# Side chains at an interface: a nanobody against a JAB domain-containing protein

The target is a JAB domain-containing protein from Micromonosporaceae: MMSEYPSPAQLALVYAHAADAYPVECCGFIRASDVRRCVNVLDELHRARPAEYRTAATGYAFGVADLRELSDSFDSDDPVRVVYHSHPDVGAYFSAEDARYAVFEGQPVHPVDHLVVDATAEGVRGARLFRFDPAIGAYAAAATYDAPHPAVLP

The starting binder is a 120-residue nanobody (VHH): DVQLVESGGGLVQPGGSLRLSCAASGDTFGLLSMGWYRQAPGKQRELVATITSYGITKYADSVKGRFTISRDNAKNTVYLQMNSLRPEDTAVYYCNAILGPLSVLRENYWGQGTLVTVSS

Computed backbone of the complex, before any changes:
Amino acid sequence: MMSEYPSPAQLALVYAHAADAYPVECCGFIRASDVRRCVNVLDELHRARPAEYRTAATGYAFGVADLRELSDSFDSDDPVRVVYHSHPDVGAYFSAEDARYAVFEGQPVHPVDHLVVDATAEGVRGARLFRFDPAIGAYAAAATYDAPHPAVLP
Amino acid sequence: DVQLVESGGGLVQPGGSLRLSCAASGDTFGLLSMGWYRQAPGKQRELVATITSYGITKYADSVKGRFTISRDNAKNTVYLQMNSLRPEDTAVYYCNAILGPLSVLRENYWGQGTLVTVSS
């Protein structure tokens, strides 16, 4: 079954966010009603505890208010369907760290798909969607999306 | 910050029941994925049961059908109902919580533990 989310319009908004944030990782939420740009707080955490956290150039983190929005959405009529983030200059793969933090004791931490955007200095190159597969207990590639039309490039 | 306080441990005869509680401080309870782990003397801590922030549960094979994990978001509390207790269930039981992060941020919280002794 093909993924209903992101729609082409939603993907364009995500691509714009990834381009605007480059060279740092962007992150956010996709639900039926909108695409919500979130603040990547990892540079703030890195400044506070540099031995424990990488910078926003190689990772992302949501703040508590955004995590609360995410969690509350699952009890609502308009749940978050996809969490997205971008990878500056390294491609749209689901990294070992992405996998480690997305799963808790064999269950997804949040019941969402993950969209990873391939961002470069020359623009966004495309994206890949990953979906939790209960048969293998892990996220697996579910869809691939082309680079944007020129109208959505910075 | 989240503090976890366990209660409900004690001495019980084989075949008996206990209900453990884990109260969480702060206003992030609904974001937490939580679990119970146990550690018998001289052994490594092992998973007993988990419950995601959205209510999906998982159990160790050794406790399936006997233990039930549940959460009450209004009381900021996770429970472990333990039925048909056996001497091998004797352990210190620890409540664990993670604040559901994405990427590199996963805050991991542990309670002080509550002792369960199953003895004739």
């Amino acid at each position: 079954m093909m993924s209903e989310y992101p729609s082409p319009a939603q993907l364009a908004l995500v691509y714009a966010h990834a381009a605007d944030a480059y060279p740092v990782e962007c992150c956010g939420f996709i639900r039926a009603s909108d695409v919500r740009r979130c603040v990547n707080v990892l540079d703030e955490l890195h400044r506070a505890r540099p031995a424990e956290y990488r910078t926003a150039a190689t990772g992302y983190a949501f703040g508590v208010a955004d995590l609360r929005e995410l969690s509350d959405s699952f009890d609502s009529d308009d749940p978050v369907r996809v969490v997205y983030h971008s990878h500056p200059d390294v491609g749209a793969y689901f990294s070992a760290e992405d996998a480690r933090y997305a799963v808790f004791e064999g269950q997804p931490v949040h019941p969402v798909d993950h969209l990873v955007v391939d961002a470069t200095a020359e623009g966004v190159r495309g994206a890949r969607l990953f979906r939790f597969d209960p048969a293998i207990g892990a996220y697996a590639a579910a869809a691939t999306y082309d680079a944007p039309h020129p109208a959505v490039l910075p | 910050d989240v503090q976890l306080v366990e209660s409900g441990g004690g001495l019980v005869q084989p075949g008996g029941s206990l209900r453990l509680s884990c109260a969480a401080s702060g206003d992030t309870f609904g974001l937490l994925s939580m679990g119970w782990y146990r550690q018998a003397p001289g052994k490594q801590r092992e998973l007993v049961a988990t419950i995601t922030s959205y209510g999906i549960t998982k159990y160790a094979d050794s406790v399936k059908g006997r233990f039930t994990i549940s959460r009450d978001n209004a009381k900021n509390t996770v429970y472990l109902q333990m039925n048909s207790l056996r001497p091998e269930d004797t352990a210190v039981y620890y409540c664990n919580a993670i604040l559901g992060p994405l990427s590199v941020l996963r805050e991991n919280y542990w309670g002080q533990g509550t002792l369960v002794t199953v003895s004739s």

The site on the target combines helical residues, including L67, R68, S71 and Y101, with loops carrying Y53, Y60 and the stretch from V103 to P111. Numbering is sequential along each chain and follows no antibody scheme.

All structures and binding effects here are computed by a model rather than measured. Each step alters the best design so far, called the parent, and is compared with it. Substitutions always refer to the binder.

## 1. I98V

For binding to the target, I98V is predicted to be detrimental. The binder's I98, in CDR3, rests against target F104. Valine keeps that contact with one carbon fewer, while binder S103 stops packing against target Y60. The longer side chain probably fills the space beside F104 better. The parent stays.

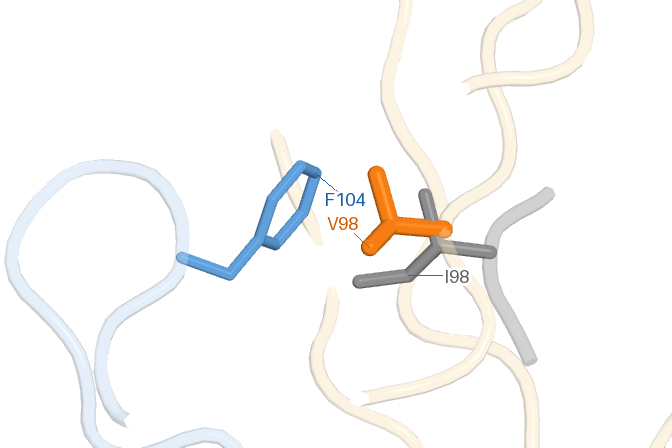
I98V beside target F104, with the old side chain gray, the new one orange and target residues blue. Here and below, any dashes link polar atoms that lie close in one sampled model; some don't hold up in repeat predictions, and the text doesn't count them.

## 2. S53A + S103Y

Against the target, S53A + S103Y makes for a much worse predicted binder. In the parent, CDR2's S53 only grazes the target, whereas CDR3's S103 lies against target Y60 and hydrogen-bonds to its backbone. The variant cannot be placed with confidence, so its contacts are unknown. Tyrosine may be too bulky here, but this step cannot separate the two substitutions. Both are dropped.

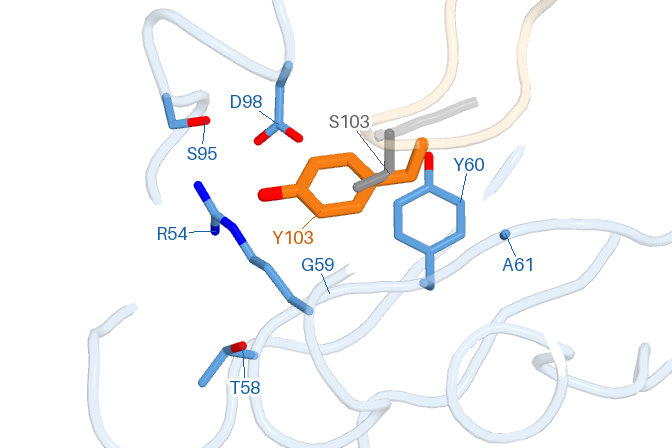
S103Y near target Y60, A61 and D98.

## 3. G30S + V104T

Here G30S + V104T is examined. Predicted binding is enhanced, and the variant becomes the parent. In CDR1, G30 made a backbone hydrogen bond to target S71; in CDR3, V104 packed against target L42 and bonded through its backbone to target Y101. Both replacements touch the target only lightly, so the contacts do not explain the gain, and neither substitution can take the credit.

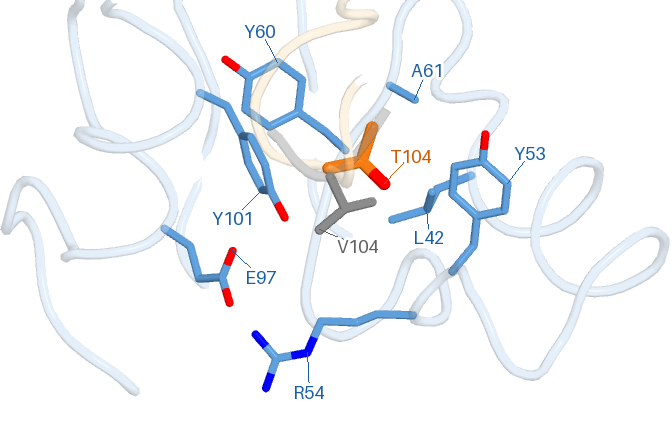
V104T among target L42, Y60 and Y101.

## 4. S33W + M34I

In the model, S33W + M34I renders the binder far less sticky toward the target. Both sit in CDR1. Tryptophan keeps serine's contact with target F104 and adds V109, while isoleucine loses methionine's faint touch on F104. Binder Y37, L47 and T50 all let go of target E105, although K58 now packs against it. The large indole may prise this part of the interface apart. The parent is kept.

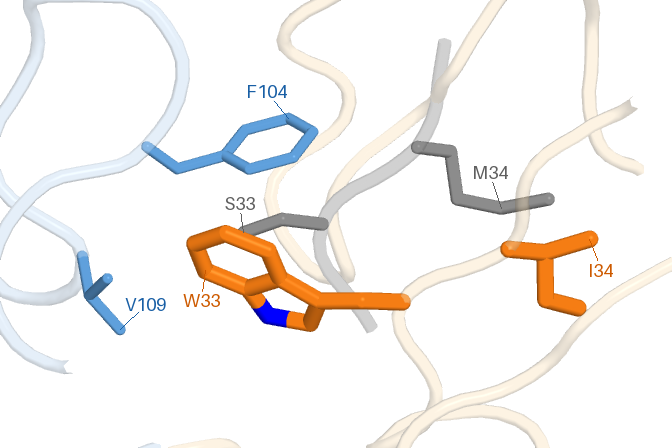
S33W + M34I near target F104 and V109.

## 5. P101V + S103I

For binding, P101V + S103I is expected to be detrimental. In CDR3, proline sat against target A61, which valine merely brushes. Isoleucine keeps serine's contact with target Y60, bonds to it through the backbone and also reaches target F94, D98 and H114. Losing proline's rigidity, or putting hydrocarbon against charged D98, could outweigh the added packing. Neither substitution is retained.

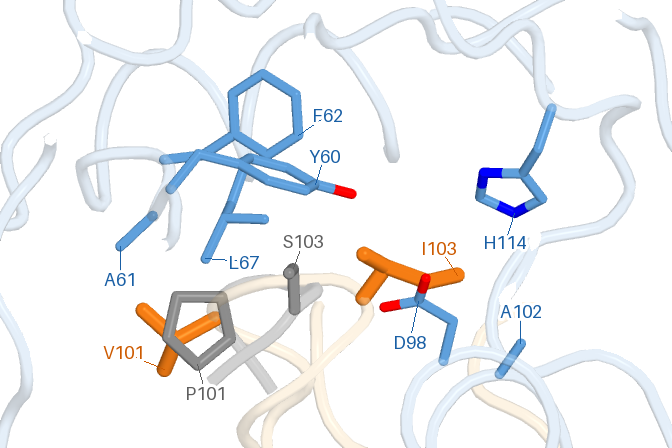
P101V + S103I near target Y60, A61, D98 and H114.

## 6. S33W + E107M

S33W + E107M makes for a far worse binder in the prediction. Tryptophan spreads from target F104 onto P108 and V109, and methionine in CDR3 gives up glutamate's hydrogen bond to target Y53. Binder Y37, L47 and T50 again lose target E105. The same disruption with two different accompanying substitutions suggests that W33 causes it. The parent stands.

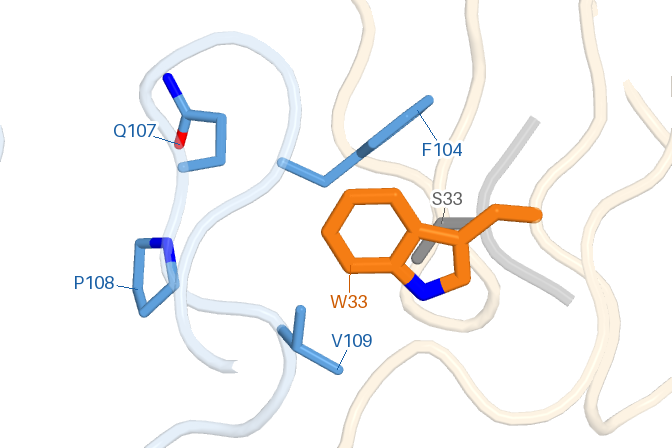
S33W beside target F104, P108 and V109.

## 7. G100Y + L102G

Here the CDR3 pair G100Y + L102G is examined. Modelled binding is enhanced, giving a new parent. G100 scarcely reached the target; tyrosine packs against target Y101, A102, V109 and H110, and its backbone hydrogen-bonds to H110. Meanwhile L102, which had rested on H110, shrinks to a glycine with little contact. The substitutions plausibly cooperate, one vacating space that the other fills with a ring.

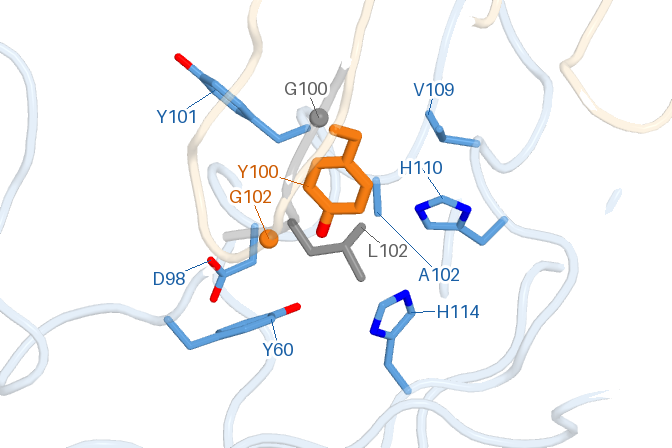
G100Y + L102G among target Y101, A102, V109 and H110.

## 8. L31W + G102V

As computed, L31W + G102V renders the binder less sticky toward the target. CDR1's L31 lay against target L67 and R68, but tryptophan finds no stable contact. Valine reaches target L45, which glycine did not. The whole binder shifts, losing the backbone bond from its D27 to target R68 and the contacts of its Y37 and L47 with target E105. Added bulk at either position could be responsible. The parent stays.

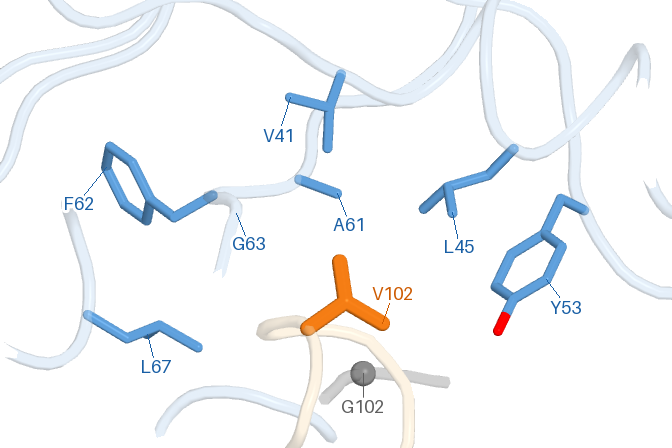
G102V near target L45, A61 and F62, with the old binder laid onto the new pose.

## 9. E107Y

For binding to the target, E107Y is predicted to be beneficial. Glutamate in CDR3 hydrogen-bonded to target Y53; tyrosine preserves that bond and also packs against the residue. Binder P101 gains contact with target L67 as well. A ring with a hydroxyl seems well suited here, offering both a polar partner and a broad surface. This variant becomes the parent.

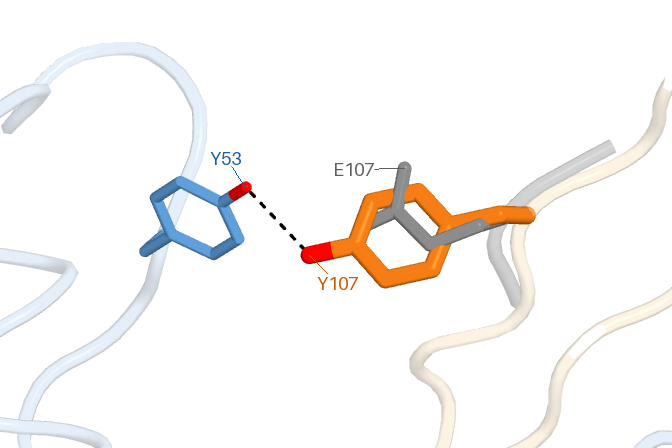
E107Y beside target Y53.

## 10. Y100F

Against the target, Y100F leaves predicted binding essentially unchanged. Phenylalanine keeps target Y101 and V109, picks up F104 and loses A102 and H110. Elsewhere, binder K58 gains a salt bridge to target E105, while binder L47 leaves it. The ring appears to matter more than the hydroxyl at this position. With no clear gain, Y100 remains.

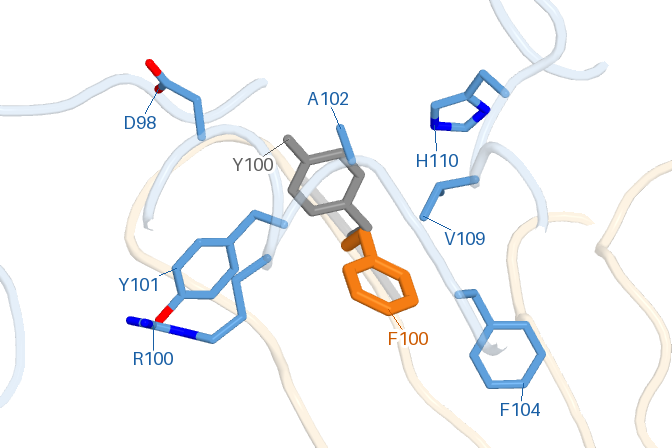
Y100F among target Y101, F104, V109 and H110.

## 11. Y54M + K58I

Here the CDR2 pair Y54M + K58I is examined. Predicted binding is greatly diminished. Y54 hydrogen-bonded to the backbone of target P108 and packed against H110 and P111; methionine contacts only target F74 and P111. K58 bonded to the backbone of target E105, whereas isoleucine simply rests against E105 and Q107. Removing two polar anchors is a likely cause, though their shares are unknown. Both substitutions are discarded.

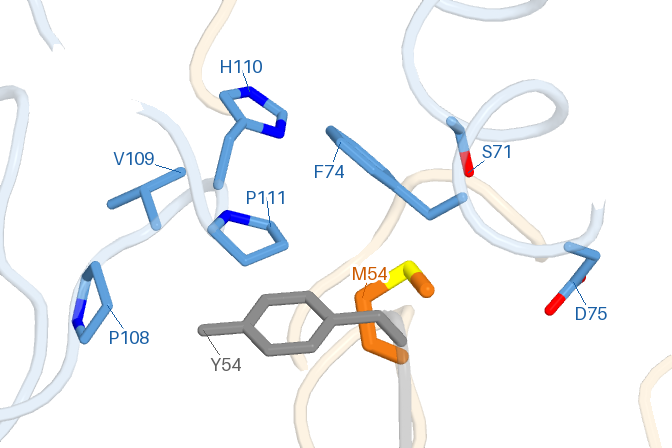
Y54M near target F74, P108, H110 and P111.

## 12. Y100R + Y107Q

In the prediction, Y100R + Y107Q renders the binder less sticky. Arginine forms a salt bridge with target D98 and bonds to the backbone of target Y101, but loses tyrosine's contacts with target V109 and H110. Glutamine hardly reaches target Y53. The new polar interactions apparently cannot repay the loss of two aromatic rings. The parent is kept.

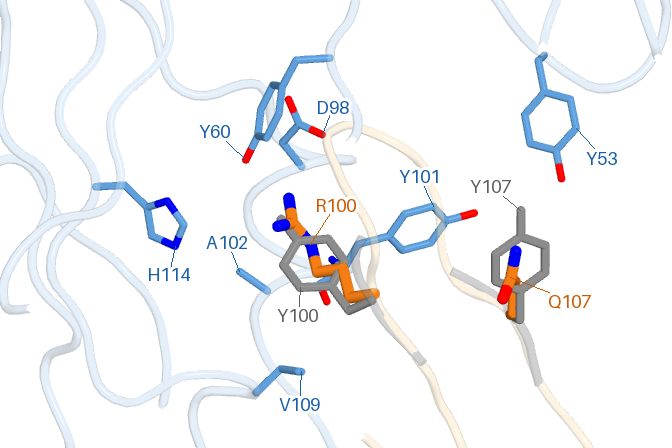
Y100R + Y107Q near target Y53, D98 and Y101.

## 13. G102L

For binding, G102L is expected to be strongly detrimental. Where glycine just brushed target Y60, the restored leucine bonds to it through the backbone and packs against target Y60, F62, V83 and H110. Yet binder S30 and L31 lose contacts with target S71 and R68, and binder I98 loses target V109. With the binder's Y100 present, leucine probably crowds the loop, or glycine's flexibility is needed. G102 stays.

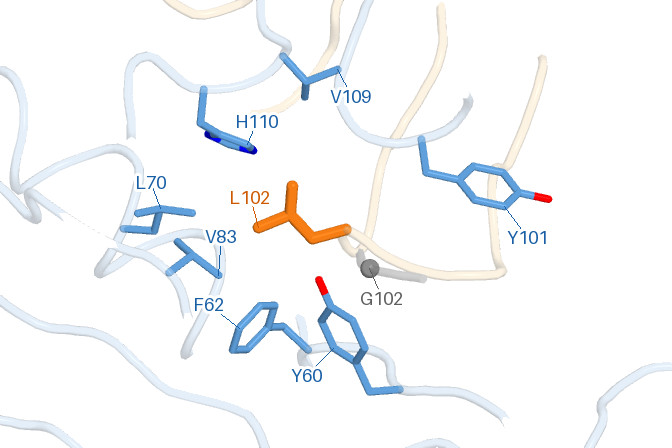
G102L among target Y60, F62, V83 and H110.

## 14. S53A

S53A makes for a predicted binder about equal to the parent, which is retained. Serine only grazed target S71 and V109, and alanine has no lasting contact. Neighboring binder Y54 trades its hydrogen bond to target P108 for one to H110. This tolerance points to S103Y as the likelier problem in step 2, although the parent has changed since then.

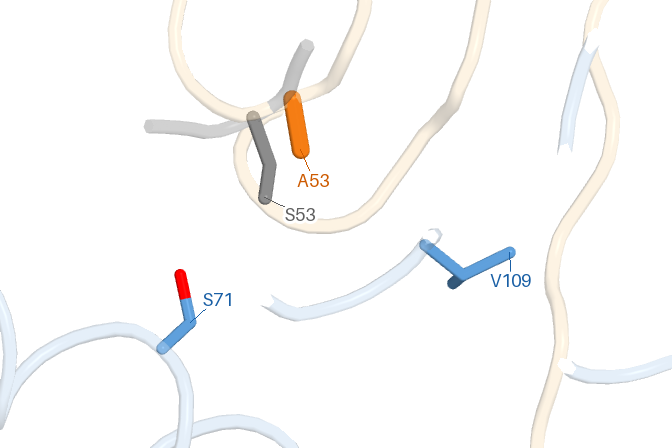
S53A near target S71 and V109.

## 15. N96D + R106G

Here N96D + R106G, both in CDR3, is examined. Modelled binding is largely unaffected. Aspartate loses asparagine's slight contact with target F104. Arginine packed against target Y101 and bonded to the backbones of Y101 and V103; glycine instead makes a backbone bond to target Y53. Arginine therefore seems less essential than its contacts suggest, perhaps because rearrangements compensate. The parent stands.

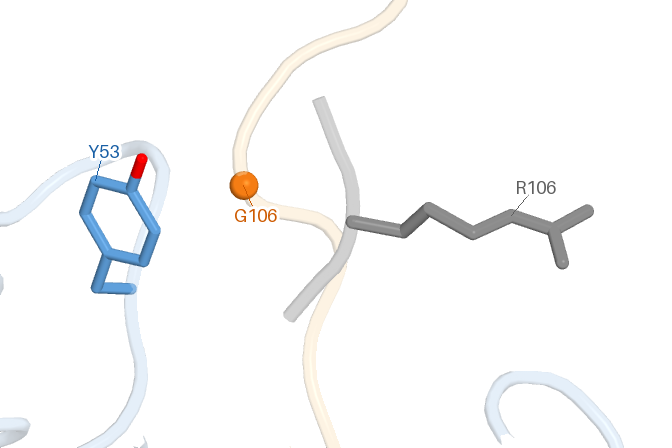
R106G near target Y53, with the old binder laid onto the new pose.

## 16. T52W

In the model, T52W renders the binder no more or less sticky. Threonine in CDR2 rested against target Q107. Tryptophan keeps that contact, adds target F104 and E105, and hydrogen-bonds to the F104 backbone. However, binder T50 loses target E105 and binder Y54 loses target H110, so gains and losses may cancel. T52 is kept.

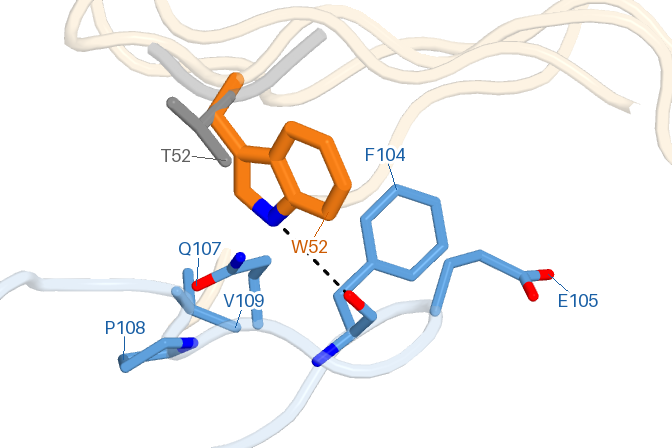
T52W beside target F104, E105 and Q107.

## 17. T50F

For binding to the target, T50F is predicted to be detrimental. Threonine in CDR2 packs against target F104 and E105, and phenylalanine extends to Q107 too. But binder S33, Y37 and T52 lose their respective contacts with those three residues. The ring seems to displace neighbors from an already well-filled patch. The parent stays.

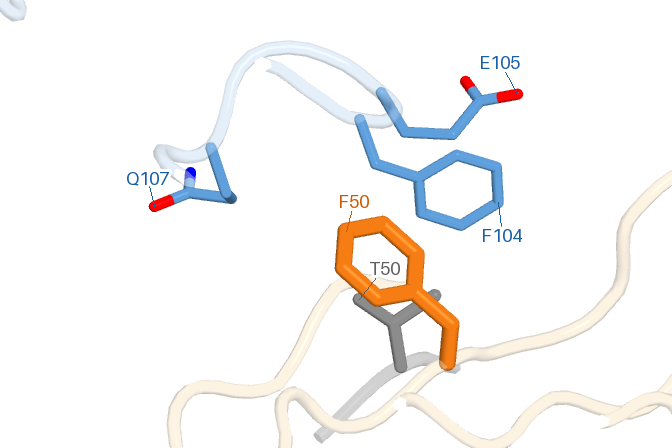
T50F beside target F104, E105 and Q107.

## 18. S33R + Y100Q

Against the target, S33R + Y100Q makes for a much worse predicted binder. Arginine touches target F104, as serine did, while glutamine retains only target Y101 from tyrosine's contacts. The binder shifts, and its Y37 loses the hydrogen bond to target E105. Both bulk at 33 and loss of the ring at 100 may contribute. Neither substitution is kept.

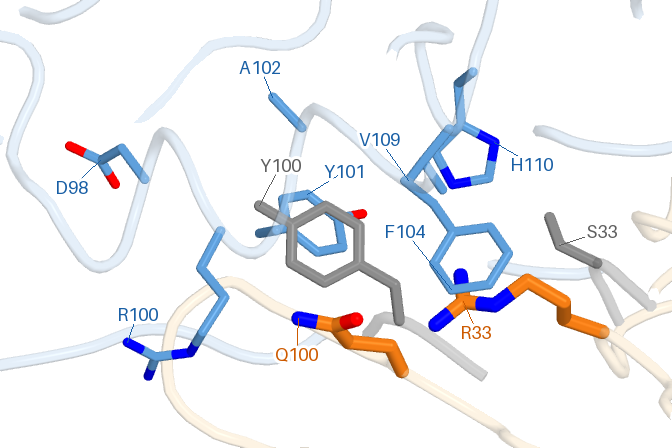
S33R + Y100Q near target Y101, F104, V109 and H110.

## What this target wants from a binder

The best design comes from step 9 and carries G30S + G100Y + L102G + V104T + E107Y: DVQLVESGGGLVQPGGSLRLSCAASGDTFSLLSMGWYRQAPGKQRELVATITSYGITKYADSVKGRFTISRDNAKNTVYLQMNSLRPEDTAVYYCNAILYPGSTLRYNYWGQGTLVTVSS

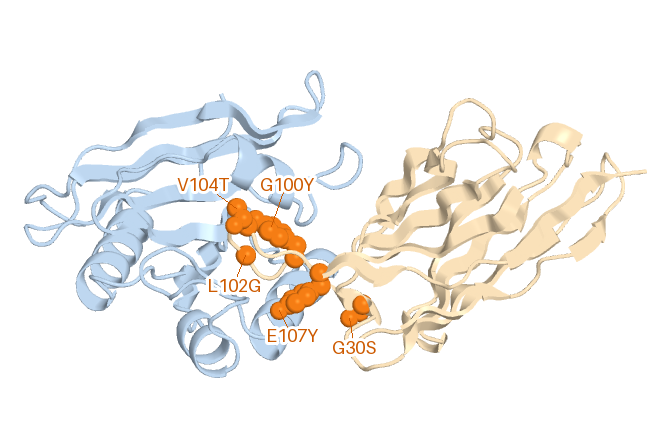
The whole final complex, with the target pale blue, the binder pale orange and side chains that differ from the start as orange spheres.

Its predicted binding is far better than that of the starting design, and the interface is modelled with confidence. Here binder S30 bonds through its backbone to target S71, and binder T104 hydrogen-bonds to target R54 while packing against E97, D98 and Y101.

In CDR3, the predictions favor an aromatic ring at binder position 100, against target Y101 and V109, paired with glycine at 102. They favor tyrosine at 107, for target Y53, and isoleucine over valine at 98, for target F104. Binder P101 and S103 are best kept, although their replacements were tested only in pairs.

Around target F104 and E105, the predictions favor small side chains at binder positions 33 and 50, which appear to leave room for framework residues Y37 and L47. They also support keeping the hydrogen-bonding pair Y54 and K58 in CDR2, and CDR1's L31 against target L67 and R68. Binder positions 52, 53, 96 and 106 tolerate the substitutions tried, without predicted gain.

The changes to avoid, on these predictions, are bulk at binder positions 33, 50 and 102, and probably 103, and flexible polar side chains in place of the rings at 100 and 107. A larger residue often makes more contacts of its own while costing its neighbors theirs.